Q: What surface does this minibinder cover on its target, an enamine/imine deaminase from Gammaproteobacteria?

The target sequence is: MPSANIECKNYPALPPAVGPYSHSVKNGHTLYLSGFTAFGTEAQGQSLEKQANAILQQIKTVAVEEGTDMSALLKVTIFITDFSQAGELRKVLAQHYDGHLPASSLVEVSKLFSPELNIEIEAIFGI

The 90-residue starting binder is: MFTDADLRRLAAALRARGLRVSPRPPRRGRAPIAIEDPRTGRIVAVISVRDGHVRVDYAGAGLADVLDDITSVEEAADYIADEVRRRFFQ

Predicted structure:
Amino acid sequence: MPSANIECKNYPALPPAVGPYSHSVKNGHTLYLSGFTAFGTEAQGQSLEKQANAILQQIKTVAVEEGTDMSALLKVTIFITDFSQAGELRKVLAQHYDGHLPASSLVEVSKLFSPELNIEIEAIFGI
Amino acid sequence: MFTDADLRRLAAALRARGLRVSPRPPRRGRAPIAIEDPRTGRIVAVISVRDGHVRVDYAGAGLADVLDDITSVEEAADYIADEVRRRFFQ
């Protein structure tokens, strides 16, 4: 029964979803996260480093609530608004990955949900 | 040095201290344990072994704990129970 393995979830510890999406969707042993930003956090409107840290903490919280940790990351896709900051971003990512490197795409986009946001990350976990 | 068998003993020691602890499915030969909030059923911490040491990953802010100076299951259970209660069950 293929649809019996699909579970959509929101996490009260995270900023609430502000649109027609769930924080995560589980299908079997794969957990797909929506794109997270710093919207609704103290990092909103602040530096790339602060926003990236806030997002990665949200992603870690999902991993822990699903009974795993950041070493289960399979893939991240990262959207930033200023590619000149990619070096700063890579330092923040390395700290959070702690030697467990996922597949990764990093792309520049013209805009995100709000002009106060400079980064969005979506993640996929193996669970 | 801690092993997966020591995690089972640690789970029992944490339960003896009043925490709700469940095993997680094995992955790549590892079977971590989880601490749950009994009011909500949410997992607040995941405990695993990495490089022979107990590692605790918590929901929310902050870094993981690596218990590199602790070699006893009972000492690890004391530390973890105190930390989890301080962070989540006040």

A: It covers a target helix bearing Lys60, Thr61, Val64 and Glu65, the following loop from Gly67 to Asp69, and loops around Pro12, Asp98 and His100. All structures and outcomes here are computed, with no measured affinities behind them. Each variant is made from and compared with the running best, initially the starting design.

Q: What happens on changing the binder's arginine 27 to glutamine?

A: Computed binding holds about level, so the mutation is not kept. This loop residue trades a hydrogen bond to target Thr68 for one to the Gly126 backbone, plus contact with Ile127. The exchange seems roughly even, and a mutation is carried forward only if computed binding goes up.

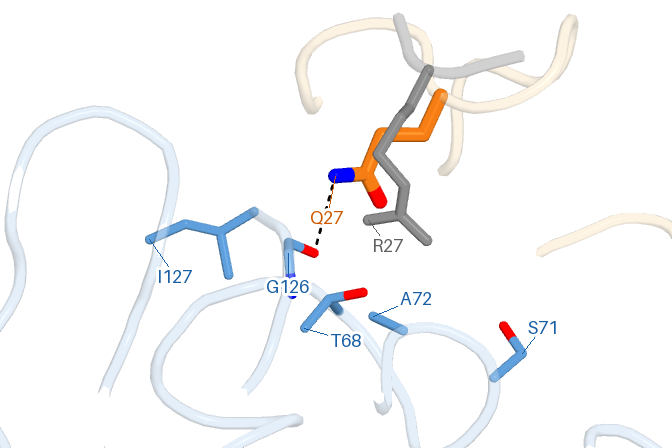
Arginine 27 to glutamine, with the old side chain gray, the new one orange, and target residues including Thr68, Gly126 and Ile127 blue. Only one of the repeated predictions is pictured each time, with dashes for its possible hydrogen bonds; the text goes by what most predictions agree on, which may be fewer bonds.

Q: And arginine 24 to glutamate?

A: Computed binding goes down sharply. The loop arginine rests against target Gly67, whereas the variant has no reliable placement on the target. A negative charge may be unwelcome so near target Glu66, or the loss of arginine alone may be enough.

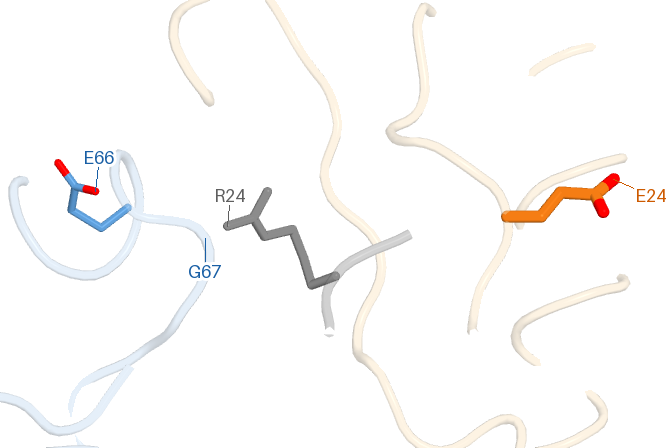
Arginine 24 to glutamate, overlaid on the earlier pose beside target Glu66 and Gly67.

Q: What about isoleucine 43 to alanine?

A: That takes computed binding down. Isoleucine, in a loop, lies against target Val64 and Glu65, which alanine only grazes. Binder Arg42 also loses its packing on target Pro12 and Glu65. New bonds to target Lys60 elsewhere apparently cannot make up for the missing bulk.

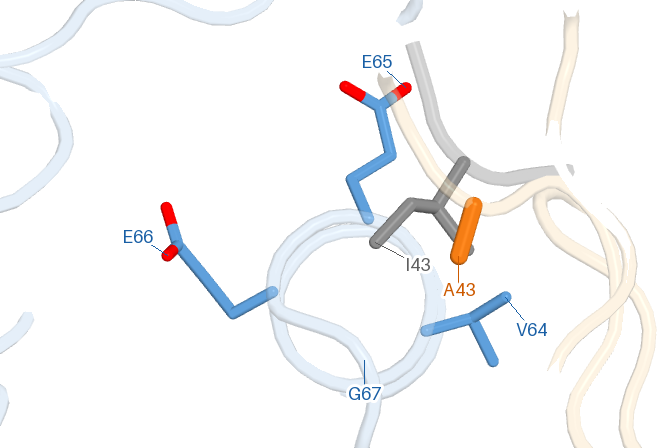
Isoleucine 43 to alanine, with target Val64 through Gly67.

Q: Suppose we pair tyrosine 58 to valine with alanine 59 to leucine?

A: Computed binding goes a long way down. Originally, Tyr58 on the binder's fourth strand has a backbone hydrogen bond to target Lys60, and Ala59 sits on target Val64. The variant's position is too uncertain to read contacts from, and neither mutation can be blamed separately.

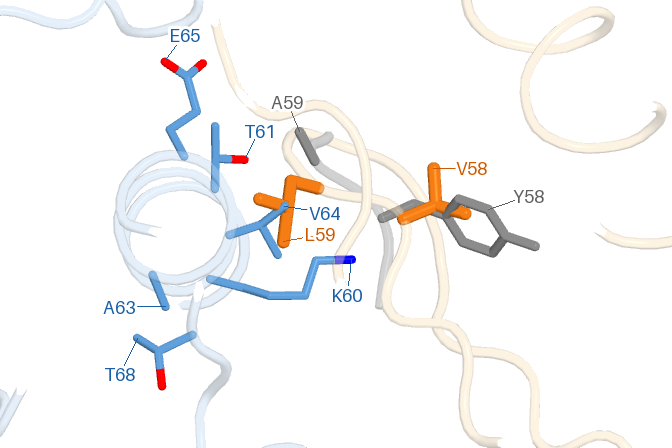
Tyrosine 58 to valine and alanine 59 to leucine, superimposed on the earlier pose near target Lys60, Thr61 and Val64.

Q: How does arginine 24 to leucine fare alongside arginine 55 to histidine?

A: The pair sends computed binding far down, leaving no dependable pose. It replaces both the arginine touching target Gly67 and a fourth-strand arginine that forms a salt bridge with target Asp98. Losing positive charge against an acidic surface may matter, but the two effects are entangled.

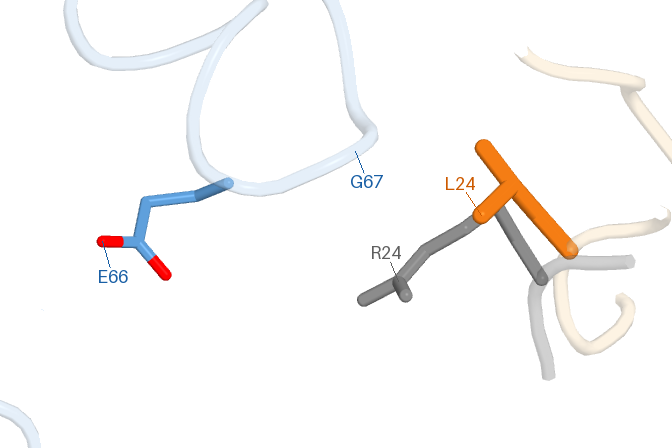
Arginine 24 to leucine, near target Glu66 and Gly67.

Q: What does alanine 59 to asparagine do?

A: Computed binding goes down steeply, and the binder cannot be placed with confidence. Alanine's methyl group meets target Val64 from a loop. Both replacements here, leucine and asparagine, are larger, which suggests limited room, although leucine comes with a second mutation.

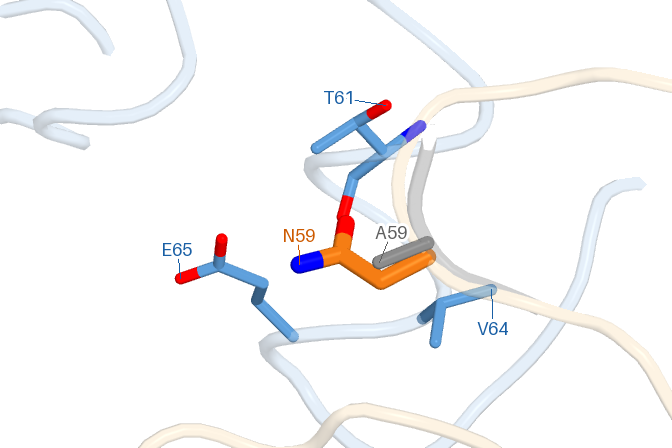
Alanine 59 to asparagine, laid over the earlier pose with target Thr61, Val64 and Glu65.

Q: And proline 32 to glutamine?

A: Down goes computed binding, by a wide margin, with no trustworthy pose. This loop proline only brushes target Gly67, so its contacts don't explain the result. Its ring restricts the backbone and might hold the loop in a useful shape.

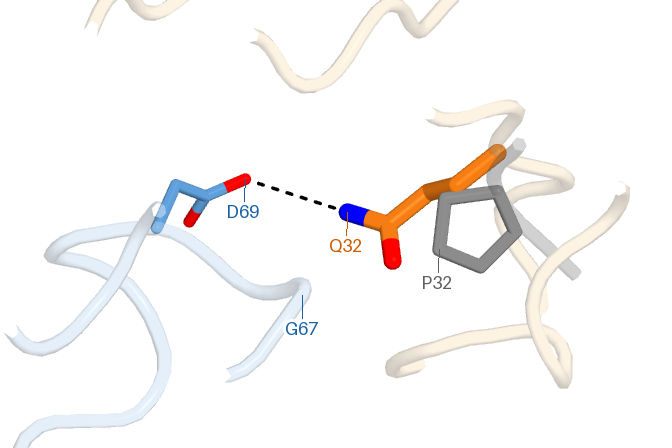
Proline 32 to glutamine, beside target Gly67 and Asp69.

Q: What is the effect of glycine 60 to alanine?

A: It moves computed binding down. The loop glycine uses its backbone to hydrogen bond with target Lys60 and Thr61, while alanine makes only glancing contact with Thr61. Binder Ala59 picks up target Glu65, but binder Arg42, Ile43 and Asp57 lose their packing against target Pro12, Val64 and Asp69, respectively. Such scattered losses suggest that this particular variant sits a little differently on the target.

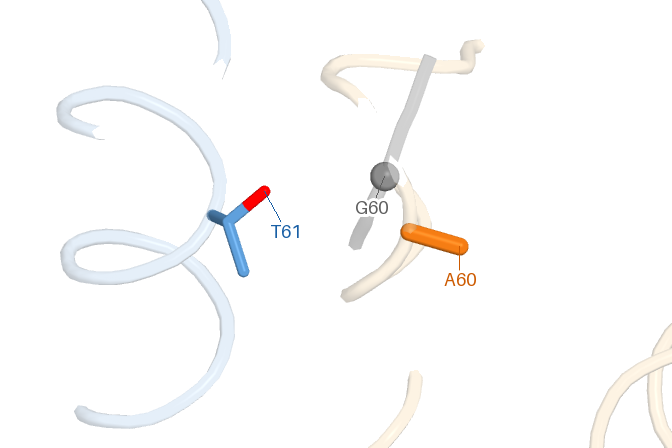
Glycine 60 to alanine, next to target Thr61.

Q: What comes of valine 46 to leucine?

A: Computed binding goes down. From the binder's third strand, valine nestles against target Val64, Gly67 and Thr68. Leucine keeps the loop contacts but loses Val64. Both side chains are hydrophobic, so valine's shorter shape, branching close to the backbone, probably fits better.

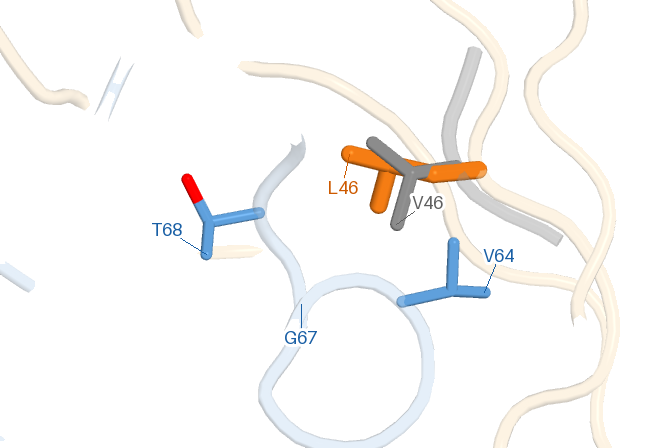
Valine 46 to leucine, facing target Val64, Gly67 and Thr68.

Q: How about aspartate 57 to glutamate?

A: This mutation brings computed binding down. The fourth-strand aspartate lies against target Asp69, a like charge. Glutamate adds a salt bridge to target Lys60 and a hydrogen bond to the Met70 backbone, yet stays near Asp69. Meanwhile, binder Tyr58 and Gly60 lose their backbone hydrogen bonds to Lys60, which may outweigh the gains.

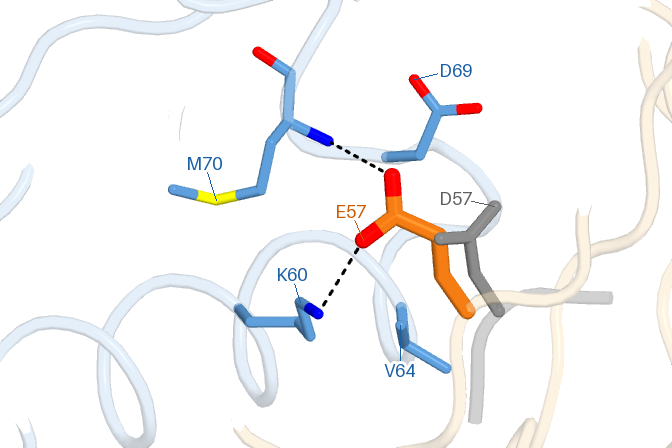
Aspartate 57 to glutamate, with target Lys60, Val64, Asp69 and Met70.

Q: Where does arginine 24 to histidine lead?

A: Computed binding is down heavily. Arginine's contact with target Gly67 gives way to a complex too uncertain to interpret. Histidine is shorter and mostly uncharged at neutral pH, so it may lack the reach and charge that suit this end of the target helix.

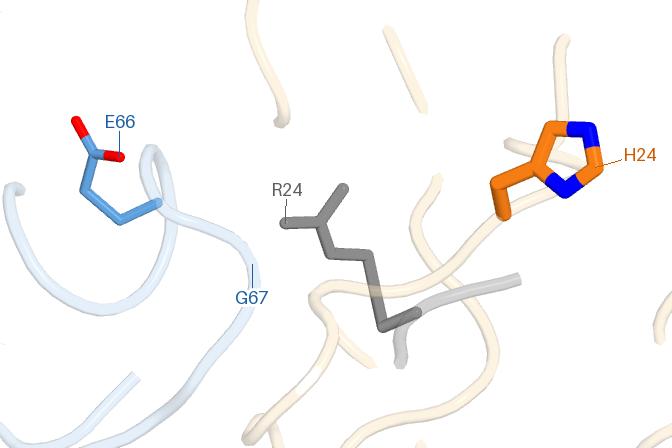
Arginine 24 to histidine, placed on the earlier pose by target Glu66 and Gly67.

Q: And arginine 55 to alanine?

A: Computed binding is essentially unchanged, and the starting design remains the running best. The salt bridge to target Asp98 disappears, and alanine finds no lasting partner. Among other shifts, binder Asp57 gains a salt bridge to target Lys60, while binder Tyr58 loses its bond there. The bridge from position 55 appears dispensable, which points suspicion at position 24 in the earlier leucine and histidine pair without settling the matter.

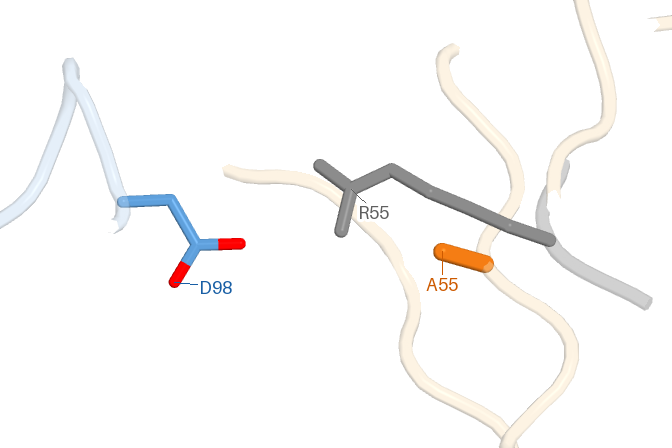
Arginine 55 to alanine, opposite target Asp98.

Q: What follows from isoleucine 43 to tyrosine?

A: Computed binding goes up, making this variant the running best. Where isoleucine touches target Val64 and Glu65, tyrosine lies along Glu65, Glu66 and Gly67, and its backbone hydrogen bonds to that of Glu65. Binder Arg24 and Arg42 gain hydrogen bonds to the target backbone at Gly67 and Asn10, respectively, and binder Arg28 meets target His100. The broad ring seems to seat this loop against the end of the helix, consistent with tiny alanine doing worse.

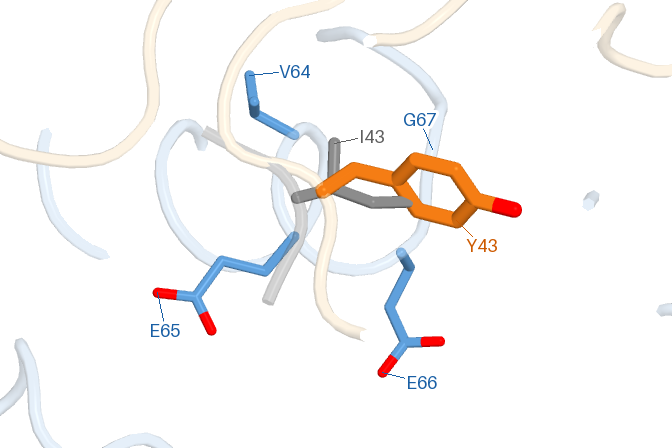
Isoleucine 43 to tyrosine, alongside target Val64, Glu65, Glu66 and Gly67.

Q: What about glycine 60 to asparagine together with leucine 63 to proline?

A: Together they take computed binding up, and both join Tyr43 in the running best. Asparagine gives up glycine's backbone bonds to target Lys60 and Thr61 and only skims Lys60, but neighboring binder Ala59 gains a backbone bond to Thr61. Position 63, also in a loop, has no consistent target contact before or after. Proline might stiffen the loop, and asparagine tolerates glycine-like backbone angles better than alanine does, but neither mutation can be credited alone.

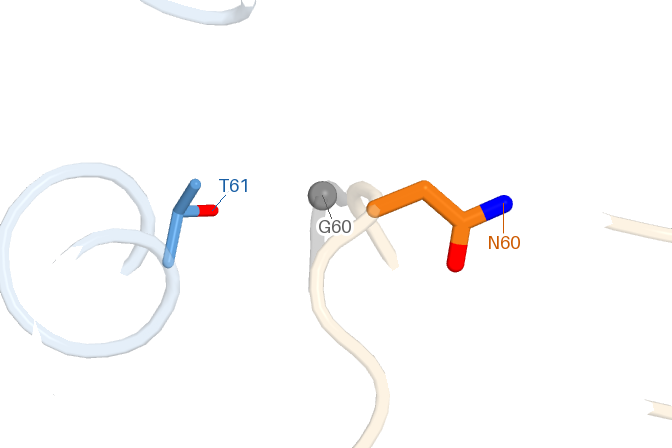
Glycine 60 to asparagine, close to target Thr61.

Q: How does arginine 27 to asparagine turn out?

A: Up goes computed binding, and the mutation is carried forward. In the running best, arginine hydrogen bonds to target Thr68 and the Gly126 backbone and touches Ala72. Asparagine instead hydrogen bonds to Ser71 and rests against Ser71 and Ala72, while binder Arg50 gains packing on target His100. A short amide may match Ser71 better than the longer glutamine, though that comparison spans different versions of the binder.

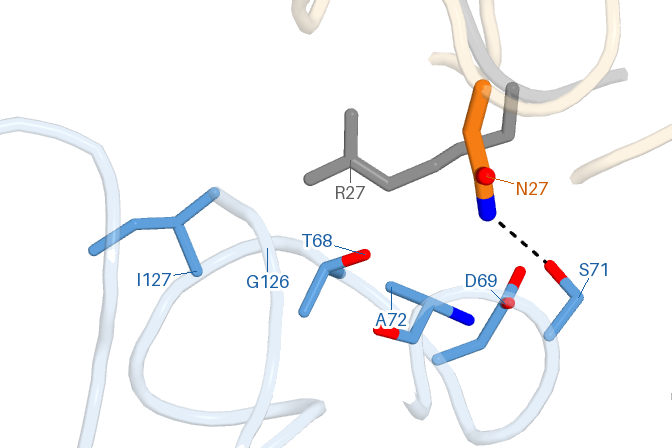
Arginine 27 to asparagine, among target Thr68, Ser71, Ala72 and Gly126.

Q: And arginine 24 to phenylalanine?

A: Computed binding goes down drastically. By now, arginine hydrogen bonds to the backbone of both target Glu66 and Gly67, besides touching Gly67. With phenylalanine, no convincing placement emerges. Its ring cannot donate those bonds, so bulk alone appears to be no substitute.

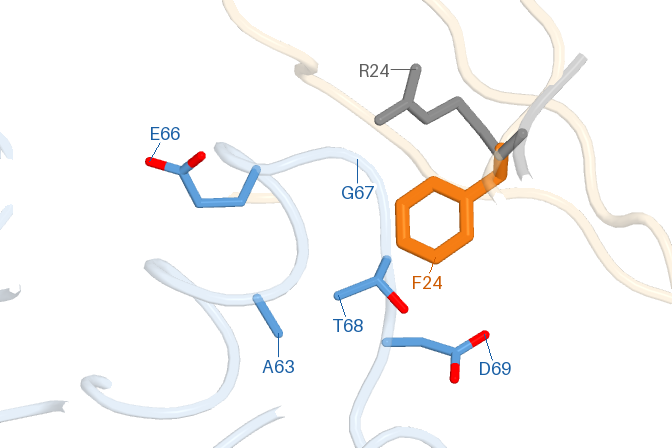
Arginine 24 to phenylalanine, overlaid on the earlier pose near target Glu66 through Asp69.

Q: What if we combine arginine 24 to lysine with arginine 50 to lysine?

A: The combination brings computed binding down. Binder Lys24 still touches target Gly67 but makes neither backbone hydrogen bond. On the third strand, Lys50 keeps arginine's salt bridge and hydrogen bond with target Asp98, yet loses both the bond to and the packing against His100. Since charge is preserved, arginine's flat tip with its several hydrogen bond donors probably matters, though the loss cannot be divided between the two sites.

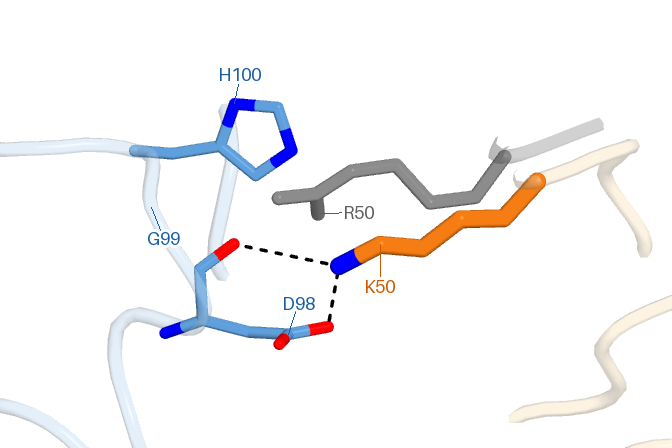
Arginine 50 to lysine, with target Asp98, Gly99 and His100.

Q: What results from asparagine 27 to arginine plus tyrosine 43 to alanine?

A: Computed binding goes far down. The restored arginine keeps target Ala72 but loses Ser71. Alanine touches only target Glu65, without tyrosine's backbone bond or its contacts with Glu66 and Gly67. Binder Tyr58 also loses its bond to target Lys60. Each mutation removes a residue that raises computed binding on its own, so both plausibly contribute.

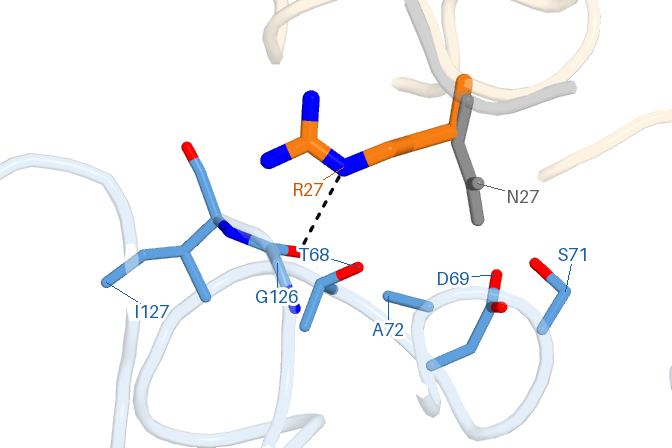
Asparagine 27 to arginine, near target Thr68, Ser71 and Ala72.

Q: Which design is best overall?

A: It carries isoleucine 43 to tyrosine, glycine 60 to asparagine, leucine 63 to proline and arginine 27 to asparagine. Its computed binding is far above that of the start, and its interface is predicted with confidence.

Its sequence is: MFTDADLRRLAAALRARGLRVSPRPPNRGRAPIAIEDPRTGRYVAVISVRDGHVRVDYANAGPADVLDDITSVEEAADYIADEVRRRFFQ

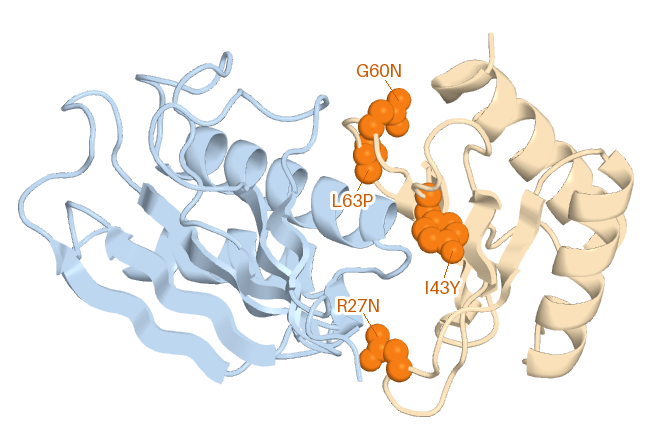
The whole final complex, with the target pale blue, the binder pale orange, and side chains that differ from the start as orange spheres.

Q: So what does this target want from a binder?

A: The predictions favor close coverage of the target from Val64 to Thr68. That means a broad side chain such as tyrosine at binder position 43, arginine at 24 to bond with exposed backbone, compact valine at 46 and small alanine at 59. Around that core, they favor a short amide at 27 for target Ser71 and probably arginine at 50 for target Asp98 and His100. Binder loop shape seems to count too, with proline at 32 and the pairing of Asn60 with Pro63, while the backbone from 58 to 62 bonds to target Gln57, Lys60 and Thr61.

The predictions argue against replacing binder Arg24 or Pro32, shrinking position 43, enlarging 46 or 59, or putting alanine at 60. They also give little reason to chase salt bridges for their own sake: the one from position 55 appears expendable, and adding one through glutamate at 57 comes with lost backbone bonds and lower computed binding.